# Antibody substitutions against a WYL domain-containing protein

The surface this binder covers is a stretch of β-strands and loops, rich in arginine and lysine, with leucine and tyrosine side chains among the charges. It belongs to a WYL domain-containing protein from Bacillaceae, and the binder is an antibody Fv with a heavy and a light chain.

Target sequence: MNDLLRSMREQIPIDIIYVSNKNIFTKRRILVKSMGEQLIRAYCFNRKLYRTFKKEQILSTQLVYQSQRSS

Starting design: VH: EVQLVESGGGLVQPGGSLRLSCAASGFTLSSYNMHWVRQAPGKGLEWVASIYTDDGDTSYADSVKGRFTISADTSKNTAYLQMNSLRAEDTAVYYCARSSNTGLDYWGQGTLVTVSS VL: DIQMTQSPSSLSASVGDRVTITCRASQSISNELAWYQQKPGKAPKLLIYSASSLQSGVPSRFSGSRSGTDFTLTISSLQPEDFATYYCQQQYGLRWTFGQGTKVEIK

Backbone model:
């Protein structure tokens, strides 16, 4: 949850596992554009399009940092 | 040239069914999200249904949920709206449209559905 | 659902007038709002997306703005071809909603 907010504020890509309403599990790299109580709107790098995701259907998050070799 | 062509509209009795088609050309359906928007005669626009073509996820307006089904066949580059249990208030011009990162940037010409005894 | 309250429902103006149309969202939708123009017998045309971004091919006399949940479409100098009905539409939620529309008539 806090990772999504950080993705939005700092414009850091975030990898998520998402389950659709049809129980299809996908791994996606997204960049969060806006966030509300239940929903996020994000750019999906896999599709190169924005779409809306339900927060409750995001099963995991991992921020995509440049590793210590870039810092 | 990007083009969307709706078909399948017509006159149907209440309780009946129709299947609308939206044939796309000039772009690949799987690269966009697809939508149906309707407009009753003399009235405003009403969003009906959407499909995300990446995972097939769908959403529906409350007025049609449980009765209408949006689908997409990427091999035929065509989206569909299956309309069941039709009611008089479903009478409208039905547009298909695609969405990009901007909005509903291309629309079809619309197909008229009339639900009347 | 997110309600979009659009006003006015209609207006009349002269060529050259500055015209404003407003749309209020029932909750925060960020900048996820689009404006469409529709002429009789035609499909709607996208004018503005993301509240203030001008769609390609749309004249620069059209502009959009946001203040919180209030959104405005402005036509800086009304032209005869701008006679149409205008709709706002939120794209934030899973269920999209349009405003009721504003009919612009040219005197």
């Amino acid at each position: 949850m806090n990772d999504l907010l950080r993705s939005m504020r700092e414009q850091i890509p975030i990898d998520i596992i998402y389950v659709s309403n049809k129980n299809i599990f996908t791994k996606r790299r997204i960049l969060v554009k806006s966030m509300g109580e239940q929903l996020i709107r994000a750019y999906c790098f896999n599709r190169k399009l924005y779409r809306t995701f339900k927060k409750e259907q995001i099963l995991s998050t991992q921020l995509v940092y440049q590793s210590q070799r870039s810092s | 040239e990007v083009q969307l062509v709706e078909s399948g509209g017509g006159l149907v009795q209440p309780g009946g069914s129709l299947r609308l088609s939206c044939a796309a050309s000039g772009f690949t359906l799987s690269s966009y999200n697809m939508h149906w928007v309707r407009q009753a005669p003399g009235k405003g626009l009403e969003w009906v249904a959407s499909i995300y073509t990446d995972d097939g996820d769908t959403s529906y307006a409350d007025s049609v949920k449980g009765r209408f089904t949006i689908s997409a066949d990427t091999s035929k580059n065509t989206a569909y709206l299956q309309m069941n249990s039709l009611r008089a208030e479903d009478t409208a011009v039905y547009y298909c449209a695609r969405s990009s990162n901007t909005g509903l940037d291309y629309w079809g010409q619309g197909t008229l559905v009339t639900v009347s005894s | 659902d997110i309600q979009m309250t659009q006003s006015p429902s209609s207006l009349s103006a002269s060529v050259g007038d500055r015209v404003t149309i407003t749309c209020r969202a029932s909750q925060s939708i960020s900048n996820e709002l689009a404006w469409y123009q529709q002429k009789p017998g035609k499909a709607p045309k996208l004018l503005i997306y993301s509240a203030s971004s001008l769609q390609s091919g749309v004249p620069s006399r059209f502009s959009g703005s946001r203040s919180g949940t209030d959104f405005t479409l402005t036509i800086s100098s009304l032209q005869p071809e701008d006679f149409a009905t205008y709709y706002c539409q939120q794209q934030y939620g899973l269920r999209w909603t349009f405003g009721q529309g504003t009919k612009v008539e040219i005197k």

Residues are numbered sequentially along each chain, not by an antibody convention. All structures and outcomes here come from computer predictions, and none has been measured. Each mutant is compared with the parent sequence, meaning the best design up to that point.

At the start, heavy Asp54, Asp55 and Asp57 in CDR-H2 face the patch formed by target Arg28, Arg47 and Arg51. Heavy Asn101 in CDR-H3 lies along target Lys48 to Tyr50, while the light chain covers target Lys33, Leu39 and Arg41.

1. True or false: heavy Thr58 to His would boost affinity for the target. False; predicted affinity goes down, and Thr58 stays. Both side chains only graze target Asn21 and Lys22 from CDR-H2. Heavy Asn33 gains a hydrogen bond, but heavy Tyr52 loses its bond to the target Thr52 backbone and heavy Asp54 its salt bridge to target Arg47. The bulkier ring may unsettle the loop while adding nothing itself.

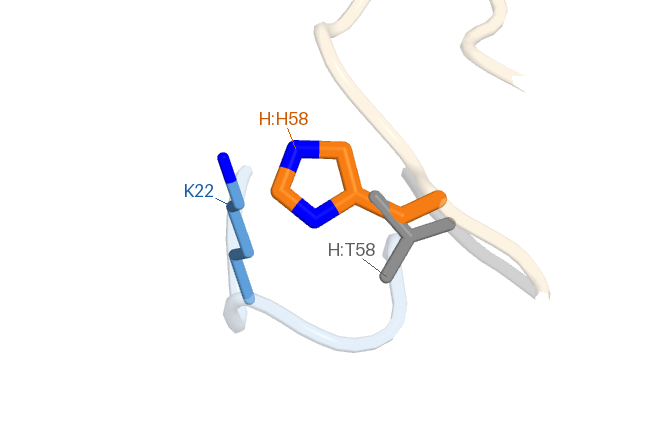
Heavy Thr58 to His near target Lys22, with the old side chain gray, the new one orange and target residues blue. Here and below, any dashes link polar atoms that lie close in one sampled model; a bond that most other predictions lack is treated as absent in the text.

2. Does light Ser30 to Trp make the association less stable? No, it is predicted to become more stable, and Trp30 joins the parent sequence. Serine in CDR-L1 hardly reaches target Ser34, whereas tryptophan rests against both Ser34 and Met35. The broad ring probably buries surface that serine leaves open.

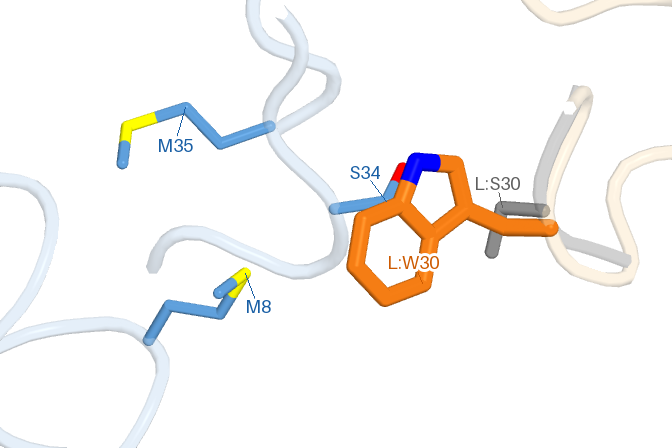
Light Ser30 to Trp, with target Met8, Ser34 and Met35.

3. What is the expected binding outcome of heavy Asp54 to Glu? Probably diminished binding, so Asp54 stays. Aspartate forms salt bridges with target Arg28 and Arg51, while glutamate pairs with Arg28 and Arg47. The charge is unchanged, but the extra methylene appears to carry it away from Arg51 in this pose.

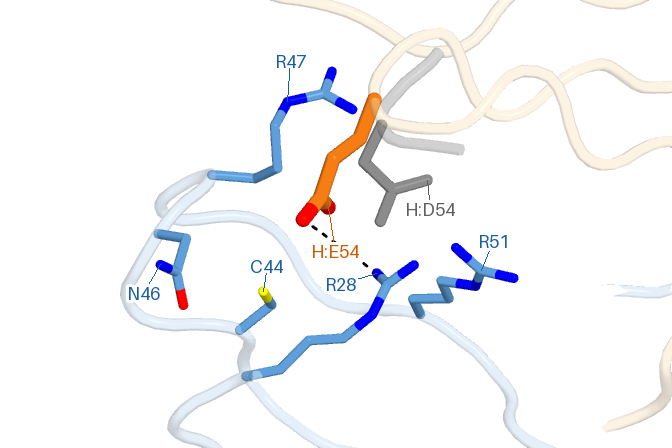
Heavy Asp54 to Glu, with target Arg28, Arg47 and Arg51.

4. Can I order heavy Tyr52 to Glu without worrying about losing binding? Yes, modelled binding improves, and Glu52 is carried forward. Tyrosine in CDR-H2 lies against target Arg51. Glutamate keeps that contact and adds salt bridges to target Arg47 and Arg51, so an acid seems to suit this positive patch better than the aromatic ring.

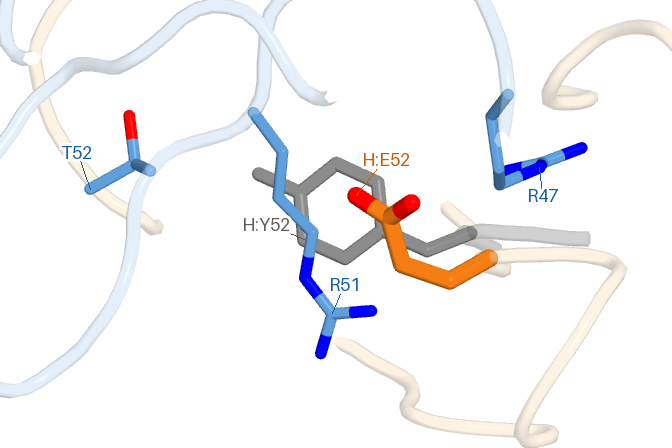
Heavy Tyr52 to Glu, with target Arg47, Arg51 and Thr52.

5. Is heavy Asn101 to Trp expected to enhance or reduce affinity? It is expected to reduce it sharply, and the parent sequence stands. Asparagine hydrogen-bonds to the backbone of target Lys48 and Tyr50 and nestles against Leu49 and Tyr50. Tryptophan touches target Tyr43 and Tyr50 but makes neither bond. In this setting, the ring and some new hydrogen bonds elsewhere apparently cannot replace that hold on the backbone.

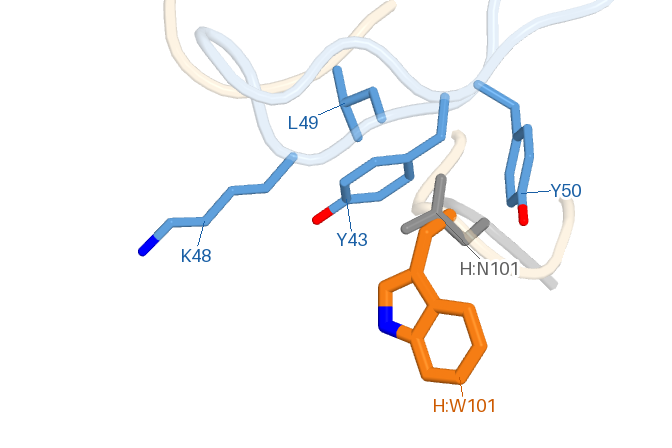
Heavy Asn101 to Trp, with target Tyr43, Lys48, Leu49 and Tyr50.

6. True or false: light Tyr92 to Asn would raise affinity. False; computed affinity falls, and Tyr92 stays. This CDR-L3 tyrosine hydrogen-bonds to the backbone of target Gly36 and Leu39 and leans on Leu39 and Arg41. Asparagine keeps only the bond from its own backbone to target Thr52, probably because it is too short to span the same site. Salt bridges from heavy Glu52 to target Arg51 and from light Glu32 to target Lys33 also disappear.

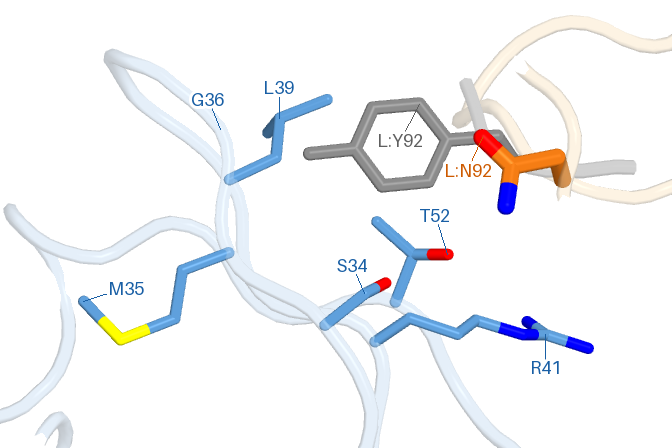
Light Tyr92 to Asn, with target Gly36, Leu39, Arg41 and Thr52.

7. Do heavy Glu52 to Asn, heavy Asp55 to Trp and light Tyr92 to Glu together make the association less stable? Yes, it is predicted to be far less stable, and none is kept. The mutant has no reliable placement on the target, so its contacts are unknown. It gives up acids that pair with target Arg28, Arg47 and Arg51, along with the tyrosine ring beside target Leu39. Any of these losses could matter.

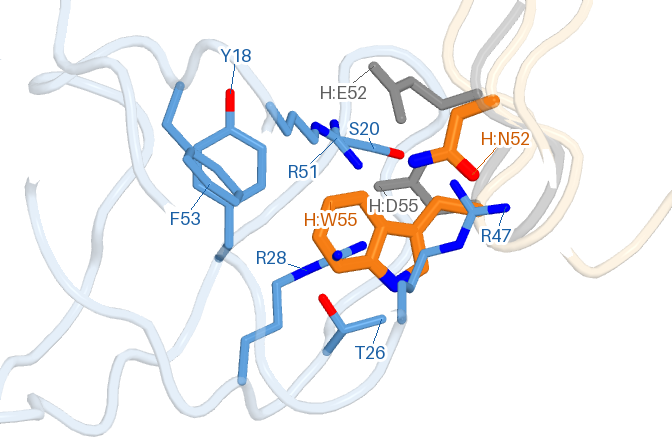
Heavy Asp55 to Trp and Glu52 to Asn, overlaid on the parent's pose near target Arg28, Arg47 and Arg51.

8. What is the expected outcome of combining heavy Asp55 to Glu, heavy Asn101 to Trp and light Leu94 to Lys? Probably much weaker binding, so the parent sequence is unchanged. The modelled pose is too uncertain to read. In the parent, Asp55 pairs with target Arg28 and Arg51, and Leu94 in CDR-L3 touches target Leu39, Thr52 and Lys54. A lysine there might be repelled by Lys54, but Trp101 alone is already costly in this background, so the other substitutions cannot be judged.

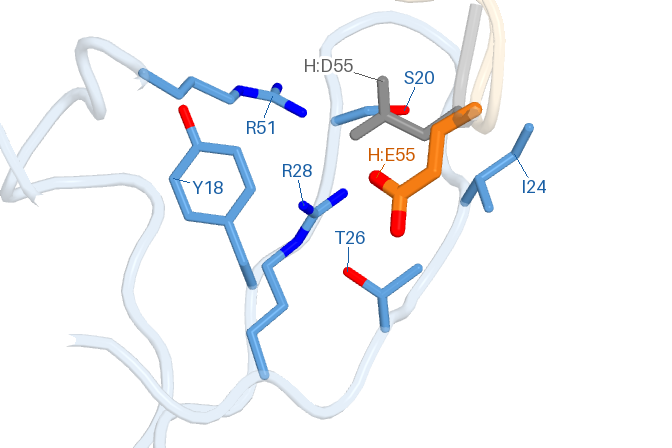
Heavy Asp55 to Glu, overlaid on the parent's pose near target Ser20, Ile24, Arg28 and Arg51.

9. Can I order light Gln91 to Arg without fear of losing binding? Yes, predicted binding holds about steady, though without a gain Gln91 stays. Both residues hydrogen-bond to target Arg41 through their own CDR-L3 backbone, which may explain the tolerance. Arginine does bring a like charge close to Arg41, and light Glu32 loses its salt bridge to target Lys33. New backbone bonds from heavy Asp55 and Thr58 may offset this.

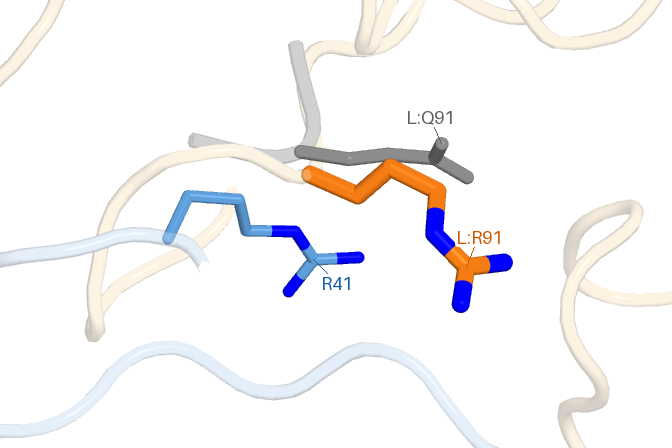
Light Gln91 to Arg beside target Arg41.

10. Are heavy Glu52 to Lys, heavy Asn101 to Leu and light Leu94 to Val together expected to enhance or reduce affinity? They are expected to reduce it greatly, and all are dropped. No dependable pose emerges. Lysine reverses a charge facing target Arg47 and Arg51, leucine cannot make the side-chain hydrogen bonds of Asn101, and valine shortens the reach toward target Leu39. Each is a plausible cost, but none is tested alone.

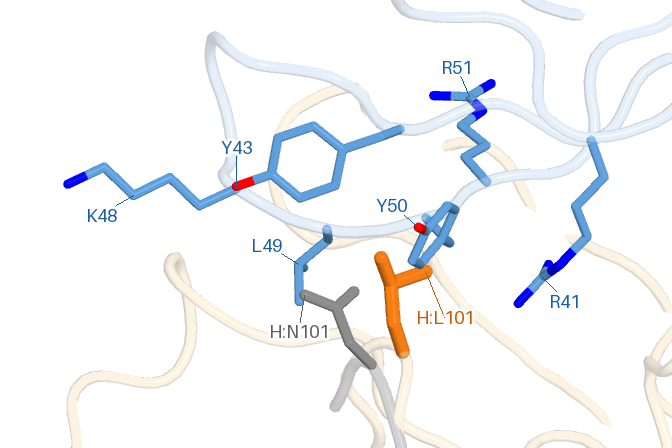
Heavy Asn101 to Leu, overlaid on the parent's pose near target Lys48, Leu49 and Tyr50.

11. True or false: heavy Thr58 to Glu would boost affinity. False; predicted affinity stays about level, and Thr58 remains. Where threonine only brushes the target, glutamate reaches Lys22 and forms a salt bridge. Meanwhile heavy Tyr32 loses its backbone hydrogen bond to target Arg47. An ion pair at the rim may be worth little because water competes for both partners.

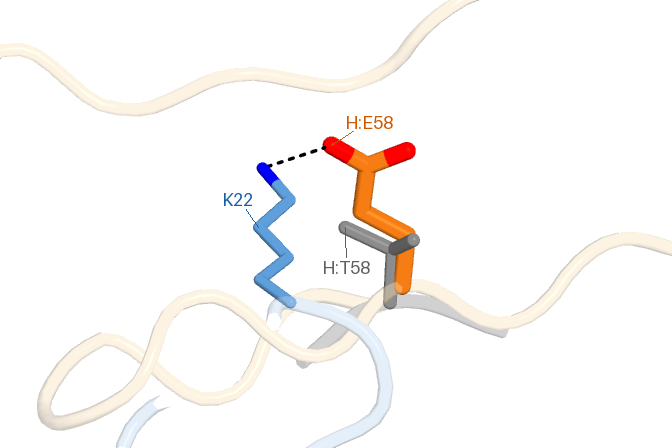
Heavy Thr58 to Glu beside target Lys22.

12. Do heavy Asn101 to Trp, light Gln91 to Arg and light Tyr92 to Asn together make the association less stable? No, it is predicted to become more stable, and this mutant becomes the parent sequence. The binder shifts on the target. Trp101 gives up the asparagine's backbone bonds and lies against target Lys33 and Tyr50. Arg91 keeps its backbone bond to target Arg41 and now presses against it despite the like charge. Asn92 trades the tyrosine's contacts for a hydrogen bond to the target Glu37 backbone. Heavy Ser30, Tyr32 and Asn33 lose their bonds to target Arg47, while heavy Ser31 bonds to the target Tyr50 backbone and heavy Glu52 to target Thr52. None of these substitutions helps alone, so the gain seems to belong to the combination and its new pose.

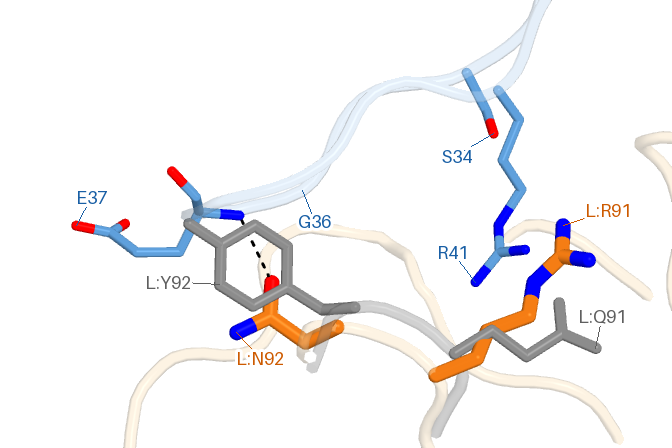
Light Tyr92 to Asn and Gln91 to Arg near target Ser34, Gly36, Glu37 and Arg41, with the parent overlaid on the mutant's pose.

13. What is the expected binding outcome of light Arg91 to Val? Probably unchanged binding, so Arg91 stays. Valine keeps both the backbone hydrogen bond and the close contact with target Arg41. Removing the like charge brings no clear benefit, which suggests that charge is not decisive here.

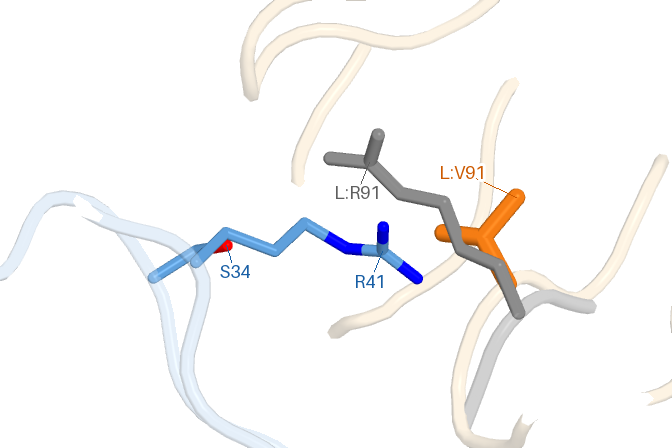
Light Arg91 to Val, with target Ser34 and Arg41.

14. Can I order heavy Ser31 to Arg, heavy Tyr32 to Phe and light Trp30 to Phe together without risking binding? No, predicted binding drops, and the parent sequence stands. In CDR-H1, Ser31 hydrogen-bonds to the backbone of target Lys48 and Tyr50, whereas arginine only skims that positively charged stretch. Phe32 loses the tyrosine's steady contact with target Tyr50. Light Phe30 still meets target Gly36 and Glu37, but lacks tryptophan's contact with Met35 and its hydrogen bond to Glu37. Every site loses something, so the cost cannot be assigned to just one.

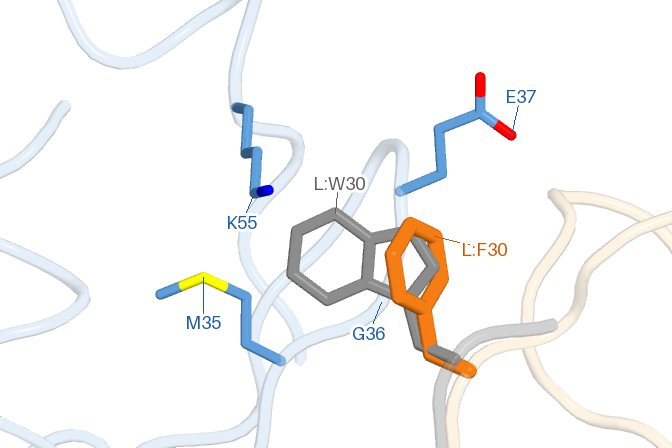
Light Trp30 to Phe, with target Met35, Gly36 and Glu37.

15. Is light Arg91 to Tyr expected to enhance or reduce affinity? It is expected to enhance it, and Tyr91 enters the parent sequence. Tyrosine keeps the backbone bond and the contact with target Arg41, and light Gly93 gains its own backbone bond to that arginine. The gain comes despite lost salt bridges from heavy Glu52 to target Arg51 and heavy Asp57 to target Lys54. Valine also removes the positive charge without helping, so the likelier reason is the aromatic ring, which can lie favorably against an arginine.

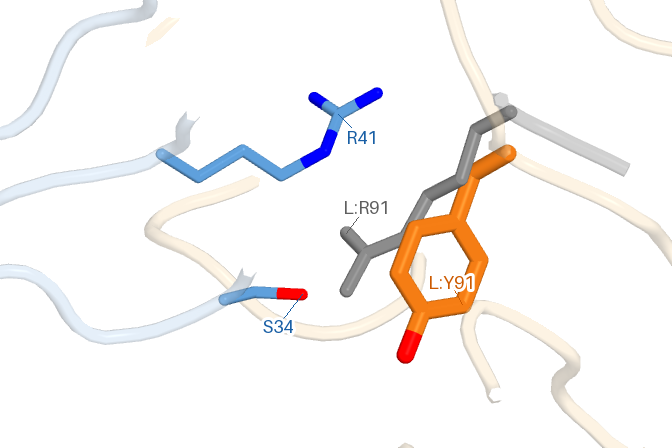
Light Arg91 to Tyr, with target Ser34 and Arg41.

16. True or false: heavy Asp54 to Glu would boost affinity in the current parent sequence. False; computed affinity stays about level, and Asp54 is retained. Both acids form salt bridges with target Arg28, Arg47 and Arg51. Glutamate still touches target Leu49 but sits less snugly against Arg47 and Arg51. Keeping the Arg51 bridge may be why this substitution is tolerated here, unlike in mutant 3.

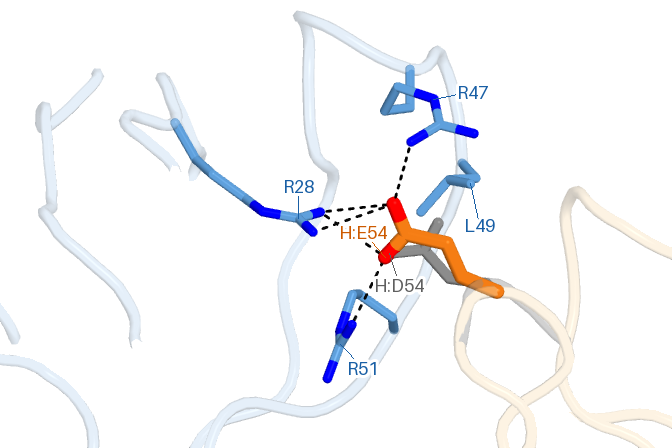
Heavy Asp54 to Glu, with target Arg28, Arg47, Leu49 and Arg51.

The best design overall is mutant 15, which has a confidently modelled interface and is predicted to bind far better than the start. It carries heavy Tyr52 to Glu and Asn101 to Trp, with light Ser30 to Trp, Gln91 to Tyr and Tyr92 to Asn.

Final design: VH: EVQLVESGGGLVQPGGSLRLSCAASGFTLSSYNMHWVRQAPGKGLEWVASIETDDGDTSYADSVKGRFTISADTSKNTAYLQMNSLRAEDTAVYYCARSSWTGLDYWGQGTLVTVSS VL: DIQMTQSPSSLSASVGDRVTITCRASQSIWNELAWYQQKPGKAPKLLIYSASSLQSGVPSRFSGSRSGTDFTLTISSLQPEDFATYYCQQYNGLRWTFGQGTKVEIK

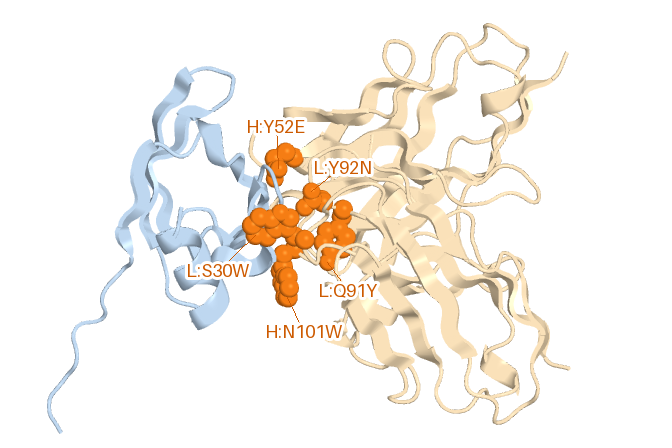
The whole final complex, with the target pale blue, the binder pale orange and side chains that differ from the start as orange spheres.

So what does this target want from a binder? The predictions favor an acidic CDR-H2 facing target Arg28, Arg47 and Arg51. Heavy Asp54 sits at the center, where glutamate is at best equal, and heavy Asp55 also pairs with Arg51. Heavy Glu52 completes the group, though in the final pose it hydrogen-bonds to target Thr52 instead of forming salt bridges.

Around that patch, the predictions favor aromatic rings: light Trp30 over target Met35 to Glu37, light Tyr91 against target Arg41, and heavy Tyr32 and Trp101 at target Tyr50. The final model also has heavy Ser31 bonding to the target backbone, light Glu32 pairing with target Arg41 and light Leu94 covering target Leu39, though none of these is tested alone.

The predictions argue against histidine at heavy 58 and show no reward for an added salt bridge there. Combinations that strip acids from CDR-H2 fare badly, as does the one that alters heavy Ser31, heavy Tyr32 and light Trp30 together. Heavy Trp101 and light Asn92 should not be introduced singly: each lowers predicted binding alone, and they are favored only as part of the combined change that shifts the pose.